# Antibody substitutions against a Rikenella lipocalin

The target is a lipocalin family protein from an uncultured Rikenella species.

Target sequence: MTWEVYKTYYADEEGSEWDDEYGVAAGCQSFLIITANGTGAMEDIDEGNKHTTSFTYEIESGYVTITDSYGDTERWTVKSLTDKGLVLESICGNETLAIYYKRIK

Starting antibody Fv, numbered sequentially along each chain: VH: EVQLVQSGAEVKKPGESLKISCQAFGYDFSYYYMEWIRQMPGQGLEWIGLIYPGNSKTNYNENFKGQATLSADKSSSTAYLQWSSLKASDTAMYFCARLKQGFLSKKFLDYWGQGTMVTVSS VL: DVVMTQTPLSLPVTPGEPASISCTSGQSLLDSNGNNYLHWYLQKPGQSPKLLIYKASNRASGVPDRFSGSGSGTDFTLKISRVEAEDVGVYFCSQFLKGTSTFGQGTKLEIK

Modelled complex:
Amino acid sequence: MTWEVYKTYYADEEGSEWDDEYGVAAGCQSFLIITANGTGAMEDIDEGNKHTTSFTYEIESGYVTITDSYGDTERWTVKSLTDKGLVLESICGNETLAIYYKRIK
Amino acid sequence: EVQLVQSGAEVKKPGESLKISCQAFGYDFSYYYMEWIRQMPGQGLEWIGLIYPGNSKTNYNENFKGQATLSADKSSSTAYLQWSSLKASDTAMYFCARLKQGFLSKKFLDYWGQGTMVTVSS
Amino acid sequence: DVVMTQTPLSLPVTPGEPASISCTSGQSLLDSNGNNYLHWYLQKPGQSPKLLIYKASNRASGVPDRFSGSGSGTDFTLKISRVEAEDVGVYFCSQFLKGTSTFGQGTKLEIK
Repeated sequence: MTWEVYKTYYADEEGSEWDDEYGVAAGCQSFLIITANGTGAMEDIDEGNKHTTSFTYEIESGYVTITDSYGDTERWTVKSLTDKGLVLESICGNETLAIYYKRIK
Repeated sequence: EVQLVQSGAEVKKPGESLKISCQAFGYDFSYYYMEWIRQMPGQGLEWIGLIYPGNSKTNYNENFKGQATLSADKSSSTAYLQWSSLKASDTAMYFCARLKQGFLSKKFLDYWGQGTMVTVSS
Repeated sequence: DVVMTQTPLSLPVTPGEPASISCTSGQSLLDSNGNNYLHWYLQKPGQSPKLLIYKASNRASGVPDRFSGSGSGTDFTLKISRVEAEDVGVYFCSQFLKGTSTFGQGTKLEIK
């Protein structure tokens, strides 16, 4: 399955805004690739250059746990998962960050 | 192996400018934030700012805006710190450090340069 | 900026005895997913800082198991179960939120 970032959302005590801080500049694409064997990759494409970050993942009820090649493990809330969309969320203190993906494969 | 190699020590006079470098080895320089941190003699760590070399996006400690300028040269995998008008109180060890890229922004400083000592005296 | 406060600032220890360092942050570092974004660095004499503990409790590569981190939210502790002479240096807690890093004042551990 392949997902493409189409927007990011950031909110704190001052308000909310859209934010592309997650390695995607204006005019860049970011993809999340998930395989059935518990492996995946994030691909960033910037002016035709591709940077790939590989990971493993485990799915729990309402969460995904992602382990990178350094062994660092991140747990993310699956705010929404449908046949066409995925929303991952993290809240820390008064900050909310959400990544919005559309399914493309 | 990831390594950050900084330029050599400098002796400066008040009012002079500074440009020091941090060359990265062993990883994709454009895809990791680089932080700059200084340490006055016998003191703690003071965050100067960061740069994302891929697009040159910067964020600075407000106390150093107008003095510090961060830049990066992707072709040489080198980050730079510039300081426009040095004071004696800017005497410090200056470090670069890589901010580890997490899956979705869970970041800490996993590799540090050896430091560049800058002495500002009259 | 997130204020990080360390205690004690000076920690003389007899070799072979335990040591404990506290770090308090001005805001919670715990996210809704259970991650604590508090990190510990050790700066040995004459060296640059090196990552010791990340995300409150995870030892960095090559760090001996006598080092352990604990805590959640705003209160964190670094423990050394049995101090060795090579553990001398300054310990810093740190966070990175909202595109900024902040550091505690540092705790100087030395052999008495």

All structures and outcomes here come from computation, with nothing measured at the bench.

## Loop contacts along the target's strands

How does heavy p.Asp28Ser/p.Lys100Phe/p.Lys106Gly with light p.Asn33Tyr compare with the starting design?

It ranks worse and cannot be placed confidently on the target. In the parent, heavy Asp28 hydrogen-bonds to target His51, heavy Lys100 forms a salt bridge with target Asp68, and heavy Lys106 rests on target Glu74. Light Asn33 hydrogen-bonds to the target backbone at Arg75, Thr77 and Glu89. With all four changed together, none can be blamed individually.

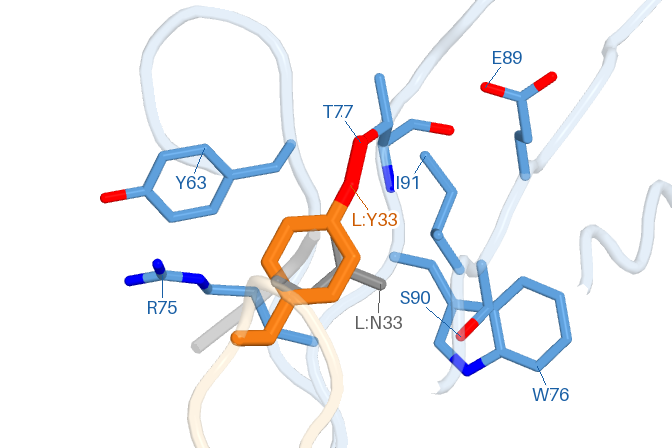
Light p.Asn33Tyr near target Arg75, Thr77 and Glu89, with the old side chain gray, the new one orange and target residues blue. Each close-up shows one of several predicted models, with close polar atoms joined by dashes; a bond that most other predictions lack is treated as absent in the text.

What if light p.Asn33Tyr/p.Tyr37Asn accompanies heavy p.Phe108Tyr?

This combination is predicted to be deleterious, and its binding mode is uncertain. Heavy Phe108 only grazes target Asp72 in the parent, as light Tyr37 does target Ser90 and Cys92. Losing the hydrogen bonds of light Asn33 could matter, but so could disturbing two aromatics that may support the loops.

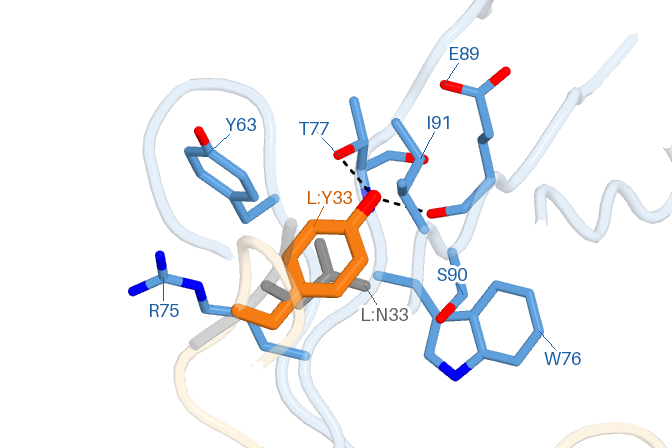
Light p.Asn33Tyr beside target Tyr63, Arg75 and Trp76.

What does light p.Leu30Val do alone?

It is predicted to be neutral, so the parent stays. Either side chain at this CDR-L1 position merely brushes target Ile91, Cys92 and Gly93, which probably explains why shortening it matters little. Elsewhere, light Asn35 gains a hydrogen bond to the backbone of target Arg75, while heavy Lys106 leaves target Glu74.

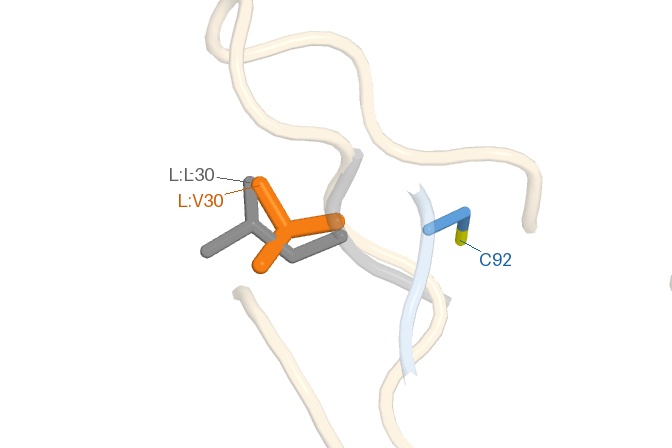
Light p.Leu30Val next to target Cys92.

How does heavy p.Asp28Thr/p.Lys106Tyr with light p.Asn35Tyr/p.Leu97Phe fare?

The variant ranks worse, with no dependable model of the complex. It replaces heavy Asp28 at target His51 and adds three rings: where heavy Lys106 meets target Glu74, where light Asn35 skims target Arg75, and where light Leu97 lies against target Cys92. Crowding is a possible cause, though an unproven one.

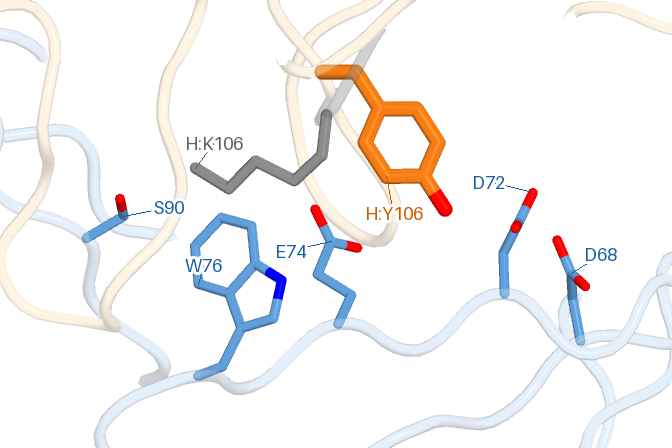
Heavy p.Lys106Tyr near target Asp68, Asp72 and Glu74.

What is the effect of light p.Ser32Val?

The substitution is predicted to be deleterious and leaves the pose in doubt. Light Ser32 packs against target Ile91 and hydrogen-bonds to its backbone through both main chain and side chain. Valine has no hydroxyl and is branched, so this close approach to a target strand seems to suit the small polar residue.

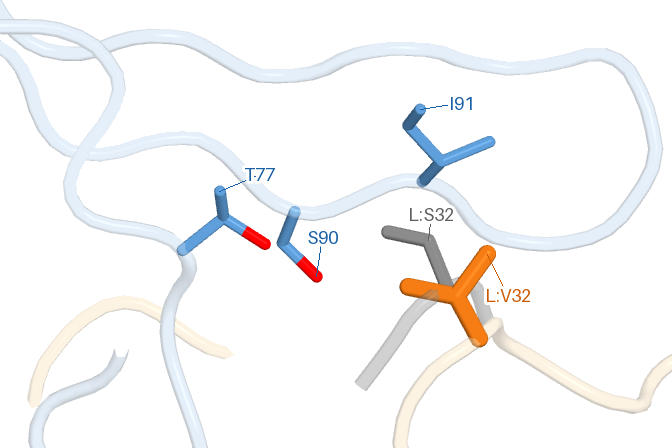
Light p.Ser32Val beside target Thr77, Ser90 and Ile91.

Where does heavy p.Tyr31Phe with light p.Leu30Val/p.Asn33Tyr rank?

It ranks better and becomes the parent. In CDR-H1, heavy Tyr31 touches only target His51, whereas phenylalanine also lies across target Asp44, Ile45, Asp46, Asn49 and Lys50. Light Tyr33 trades the asparagine's bonds to the target backbone for packing on target Tyr63, while retaining contact with target Arg75 and a hydrogen bond to target Thr77. Light Val30 makes a main-chain bond with target Gly93, although light Asp31 and Ser32 each lose a hydrogen bond.

The valine was neutral alone, which suggests that broader aromatic packing drives the gain, but neither ring is tested singly. Light Tyr33 appeared in two earlier losses, so its company evidently matters.

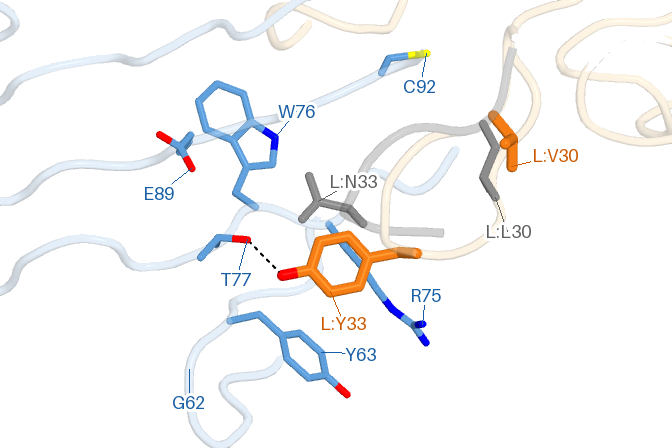
Light p.Leu30Val/p.Asn33Tyr with target Tyr63, Arg75, Thr77 and Cys92.

What follows from light p.Leu97Gly?

The design ranks worse and no longer docks convincingly. This CDR-L3 leucine packs against target Cys92 in the parent. Glycine removes the hydrophobic side chain and adds backbone flexibility, and either could account for the loss.

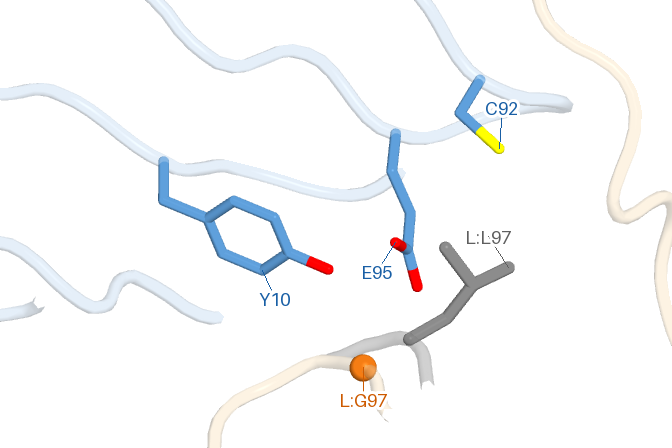
Light p.Leu97Gly near target Tyr10, Cys92 and Glu95.

## Heavy-chain contacts near target His51 and Asp68

How does heavy p.Phe31Tyr/p.Lys100Asn with light p.Val30Leu perform?

It is predicted to be deleterious. Heavy Tyr31 hydrogen-bonds to the target backbone at Asp46 and Asn49 but covers less of the patch than phenylalanine, and heavy Tyr32 comes off target His51. Heavy Asn100 keeps neither the lysine's salt bridge to target Asp68 nor its packing on target Tyr70. Light Leu30 retains the bond with target Gly93, so the heavy-chain changes are the likelier cause.

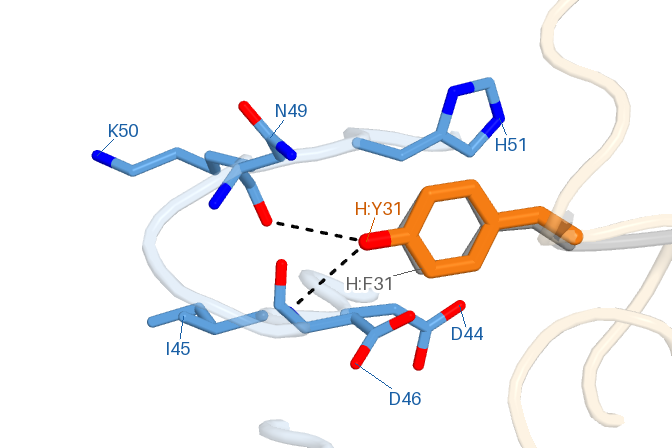
Heavy p.Phe31Tyr against target Asp44, Asp46, Asn49 and His51.

What happens with heavy p.Lys100Phe by itself?

The prediction is neutral, and the lysine is kept. Phenylalanine gives up the salt bridge to target Asp68 but still packs on target Tyr70. Heavy Leu104 gains contact with target Met42, while heavy Phe31 loses target Ile45 and light Leu97 loses target Cys92. The charge appears dispensable here, at least when the replacement can reach target Tyr70, as asparagine did not.

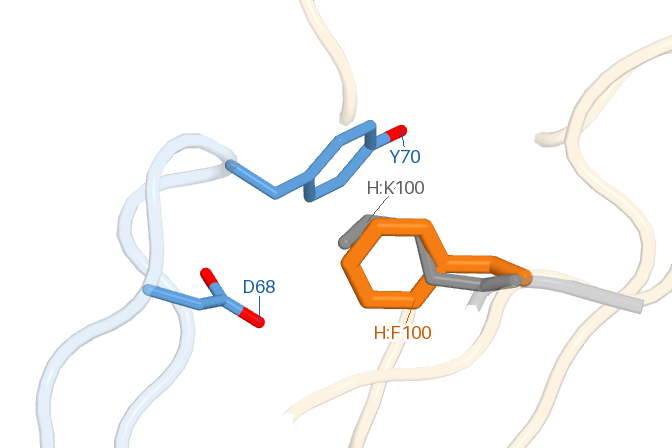
Heavy p.Lys100Phe beside target Asp68 and Tyr70.

## The CDR-H3 tip and the loops around it

How does heavy p.Leu104Tyr with light p.Leu29Trp/p.Asp31Arg/p.Tyr37Trp rank?

It ranks far worse, without a reliable pose. In the parent, heavy Leu104 packs on target Trp76, light Asp31 and Tyr37 both contact target Cys92, and light Leu29 just reaches that cysteine. Every replacement is larger and one reverses a charge, so several could disturb the fit.

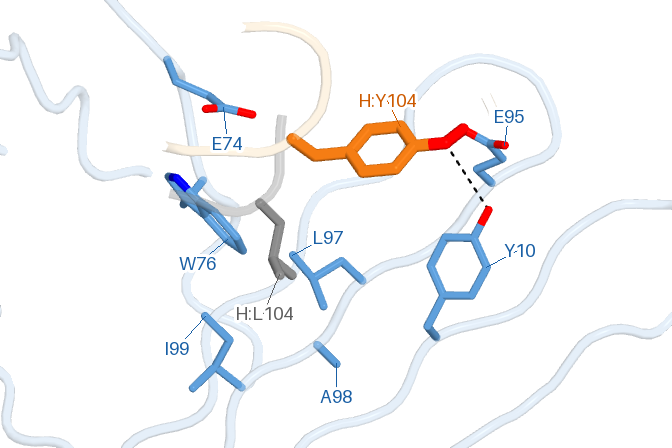
Heavy p.Leu104Tyr near target Glu74, Trp76, Leu97 and Ile99.

What does light p.Leu29Trp do without the other three?

It is predicted to be strongly deleterious, again leaving the complex unresolved. The leucine's faint contact with target Cys92 does not explain so large an effect. It may instead support the shape of CDR-L1, with no room for tryptophan. This substitution could account for the previous result, so the other three remain unjudged.

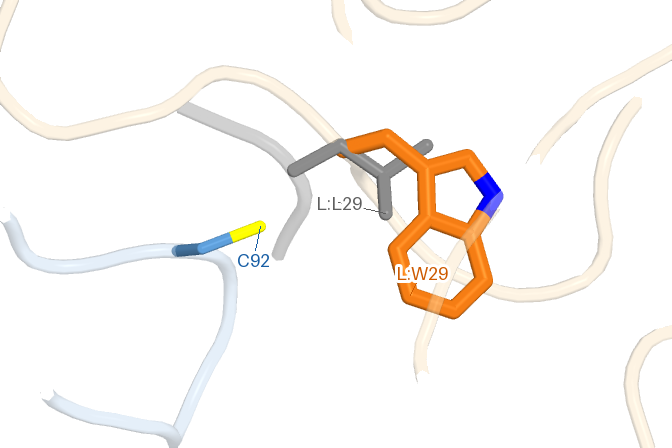
Light p.Leu29Trp near target Cys92.

What comes of heavy p.Phe103Tyr with light p.Ser28Thr/p.Leu29Ile?

The variant ranks far worse, and its placement is uncertain. Heavy Phe103 sits among target Met42, Phe55, Ile66 and Trp76, a hydrophobic pocket where an added hydroxyl may find no partner. Light Ser28 and Leu29 hardly reach target Gly93 and Cys92, respectively, but two new beta-branched residues could also distort their loop.

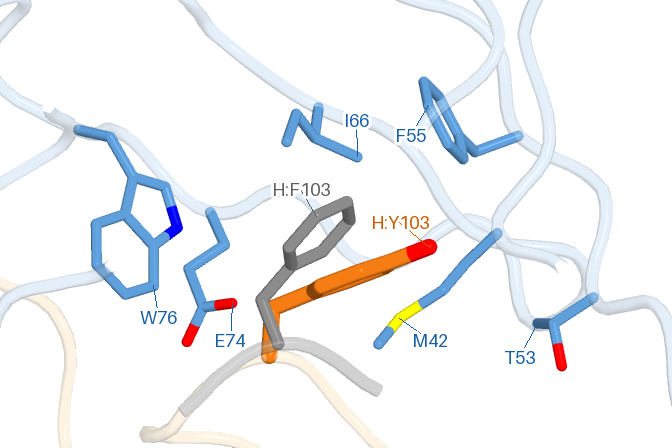
Heavy p.Phe103Tyr among target Met42, Phe55, Ile66 and Trp76.

What is the outcome of heavy p.Phe31Ala/p.Gly54Arg/p.Lys57Val/p.Phe103Lys?

The set is predicted to be strongly deleterious and yields no trustworthy complex. It strips the heavy Phe31 ring from the patch around target Ile45 and puts a charge where heavy Phe103 fills the hydrophobic pocket. In CDR-H2, it removes the salt bridge from heavy Lys57 to target Asp20 and adds a long arginine near target Asp46. Burying lysine is likely costly, but that effect is not isolated.

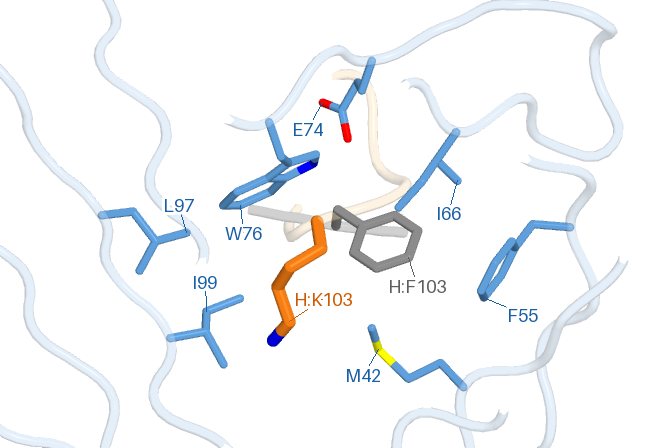
Heavy p.Phe103Lys among target Met42, Phe55, Ile66 and Trp76.

How does heavy p.Phe31Ser/p.Lys106His with light p.Leu97Arg compare?

It ranks far worse, and no pose is secure. Serine is too small to cover the target surface beneath heavy Phe31. Histidine is shorter than heavy Lys106 and mostly uncharged, making it a poor substitute in the salt bridge to target Asp68. Arginine brings charge to the contact between light Leu97 and target Cys92. Any of these could contribute.

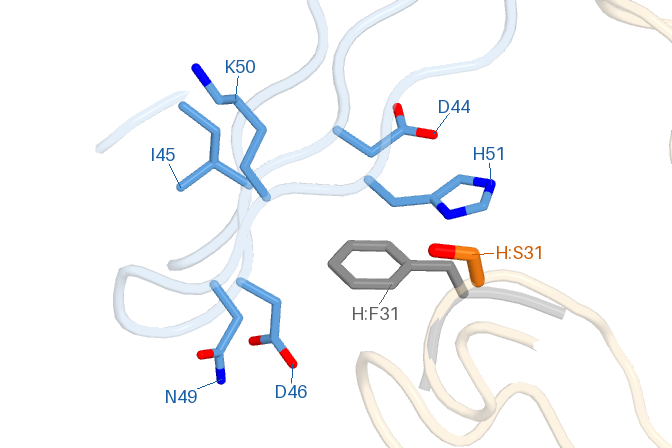
Heavy p.Phe31Ser, with the variant laid onto the parent's pose, near target Asp44, Ile45, Asp46 and His51.

## Loops facing the target's acidic surface

What does heavy p.Phe31Tyr/p.Tyr32Ser/p.Gly54Lys with light p.Tyr37Asn give?

A strongly deleterious effect is predicted, with the docking unclear. Two rings disappear: heavy Tyr32 from target His51 and light Tyr37 from target Cys92. Heavy Phe31 regains a hydroxyl, and lysine replaces heavy Gly54, which only skirts target Asp46. Lost packing may outweigh any attraction between the new charge and nearby acids.

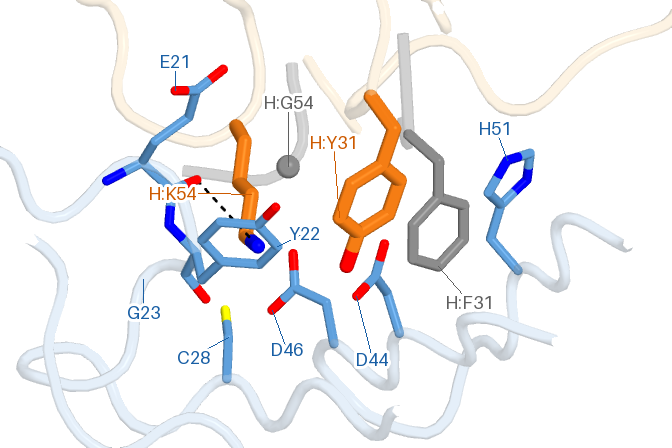
Heavy p.Phe31Tyr/p.Gly54Lys near target Glu21, Tyr22, Asp44, Asp46 and His51.

And light p.Gly99Lys alone?

It is predicted to be beneficial and is carried into the parent. The CDR-L3 glycine makes no consistent contact, whereas lysine reaches target Asp19 and forms a salt bridge. Heavy Lys57 also pairs with that aspartate, while heavy Lys106 loses its packing on target Glu74. A long, positive side chain seems well matched to this acidic loop.

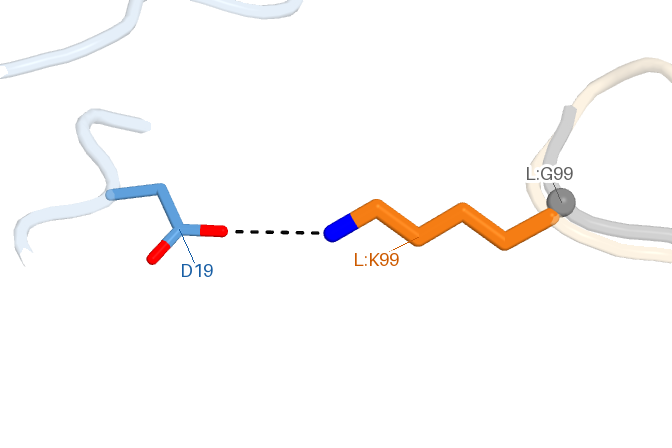
Light p.Gly99Lys beside target Asp19.

Where does heavy p.Asp28Ser/p.Gly54Ile/p.Phe103Leu with light p.Lys55Arg stand?

It ranks far better and replaces the parent. Heavy Ile54 packs on target Tyr22, Gly23 and Cys28, a surface the glycine scarcely reached. Heavy Leu103 keeps target Met42, Ile66 and Trp76 but releases target Leu32 and Phe55, and its backbone hydrogen bond moves from target Glu74 to Tyr22. Heavy Ser30 and Tyr33 gain hydrogen bonds to target Asp46 and Glu21, respectively.

There are losses too. Heavy Ser28 lacks the aspartate's bond to target His51, heavy Phe31 and Tyr32 leave that histidine, and heavy Lys57 loses its salt bridge to target Asp19. Light Arg55 keeps the bond to the backbone of target Thr73 but not the salt bridge to target Asp72. The heavy chain appears to settle toward the target's Tyr22 loop, though no single substitution can be credited.

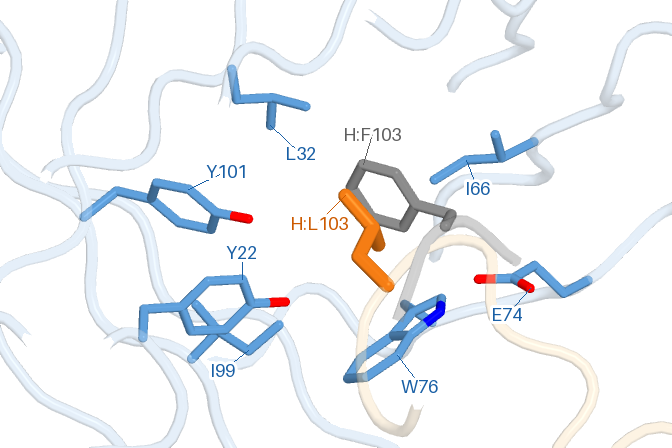
Heavy p.Phe103Leu among target Tyr22, Ile66, Glu74 and Trp76.

What is the result of heavy p.Gly102Ser/p.Leu103Met/p.Lys106Pro?

The variant ranks far worse and is not kept. Heavy Ser102 adds a hydrogen bond to target Glu74, which the glycine only grazes. Heavy Met103, however, exchanges target Trp76 for Phe55 and loses the backbone bond to target Tyr22, while heavy Leu104 moves from target Phe55 and Ile66 to Trp76 and Ile99. Heavy Pro106 forfeits the lysine's salt bridges to target Asp68 and Asp72. Lost charge pairing and a reshaped CDR-H3 probably outweigh the new bond.

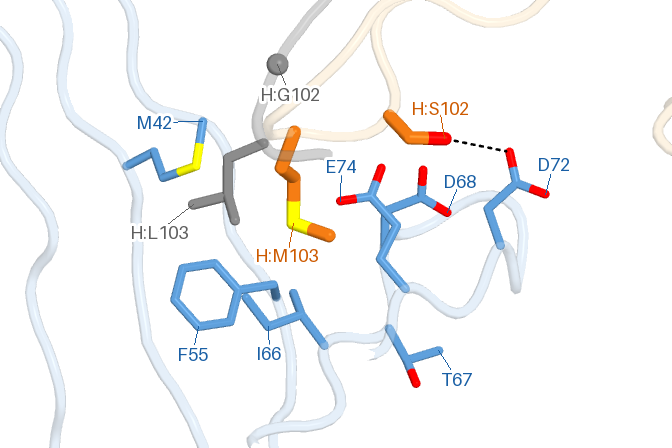
Heavy p.Gly102Ser/p.Leu103Met near target Met42, Phe55, Ile66 and Glu74.

## The interface as a whole

The best design carries heavy p.Asp28Ser/p.Tyr31Phe/p.Gly54Ile/p.Phe103Leu and light p.Leu30Val/p.Asn33Tyr/p.Lys55Arg/p.Gly99Lys. It ranks far better than the start, and its interface is predicted with confidence.

Final sequence: VH: EVQLVQSGAEVKKPGESLKISCQAFGYSFSFYYMEWIRQMPGQGLEWIGLIYPINSKTNYNENFKGQATLSADKSSSTAYLQWSSLKASDTAMYFCARLKQGLLSKKFLDYWGQGTMVTVSS VL: DVVMTQTPLSLPVTPGEPASISCTSGQSLVDSYGNNYLHWYLQKPGQSPKLLIYRASNRASGVPDRFSGSGSGTDFTLKISRVEAEDVGVYFCSQFLKKTSTFGQGTKLEIK

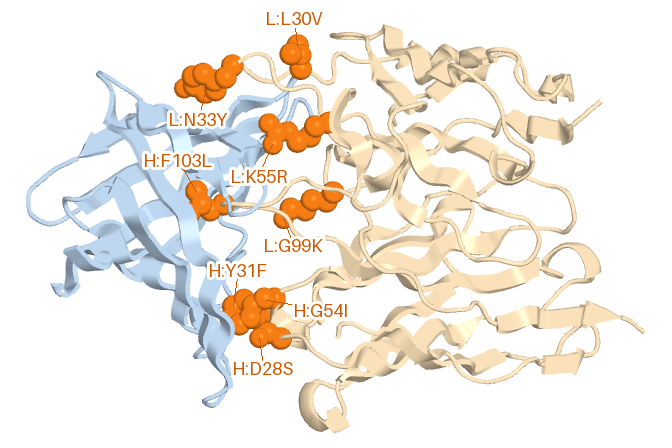
The final complex, with the target pale blue, the binder pale orange and side chains that differ from the start shown as orange spheres.

The predictions favor a hydrophobic CDR-H3 tip, with heavy Leu103 and Leu104 in the pocket lined by target Met42, Phe55, Ile66 and Trp76. Nonpolar packing continues with heavy Phe31 across target Asp44 to Asp46 and heavy Ile54 against target Tyr22 and Cys28. On the light chain, they favor small, polar Ser32 at target Ile91, aromatic Tyr33 against target Tyr63 and Arg75, and leucine retained at position 97.

Around this core, the models favor lysines that can reach the target's acids. Light Lys99, the only substitution to bring a gain by itself, ends up pairing with target Asp19 and Glu21. Heavy Lys106 pairs with target Asp68 and Asp72, heavy Lys107 with target Glu95, and light Lys98 with target Glu13. Not every salt bridge is needed, as phenylalanine at heavy 100 suggests.

The clearest things to avoid, on these predictions, are tryptophan at light 29, valine at light 32 and glycine at light 97. Evidence from combined substitutions also argues, less firmly, against polar or charged groups at heavy 103, small residues at heavy 31 and removal of the lysine at heavy 106.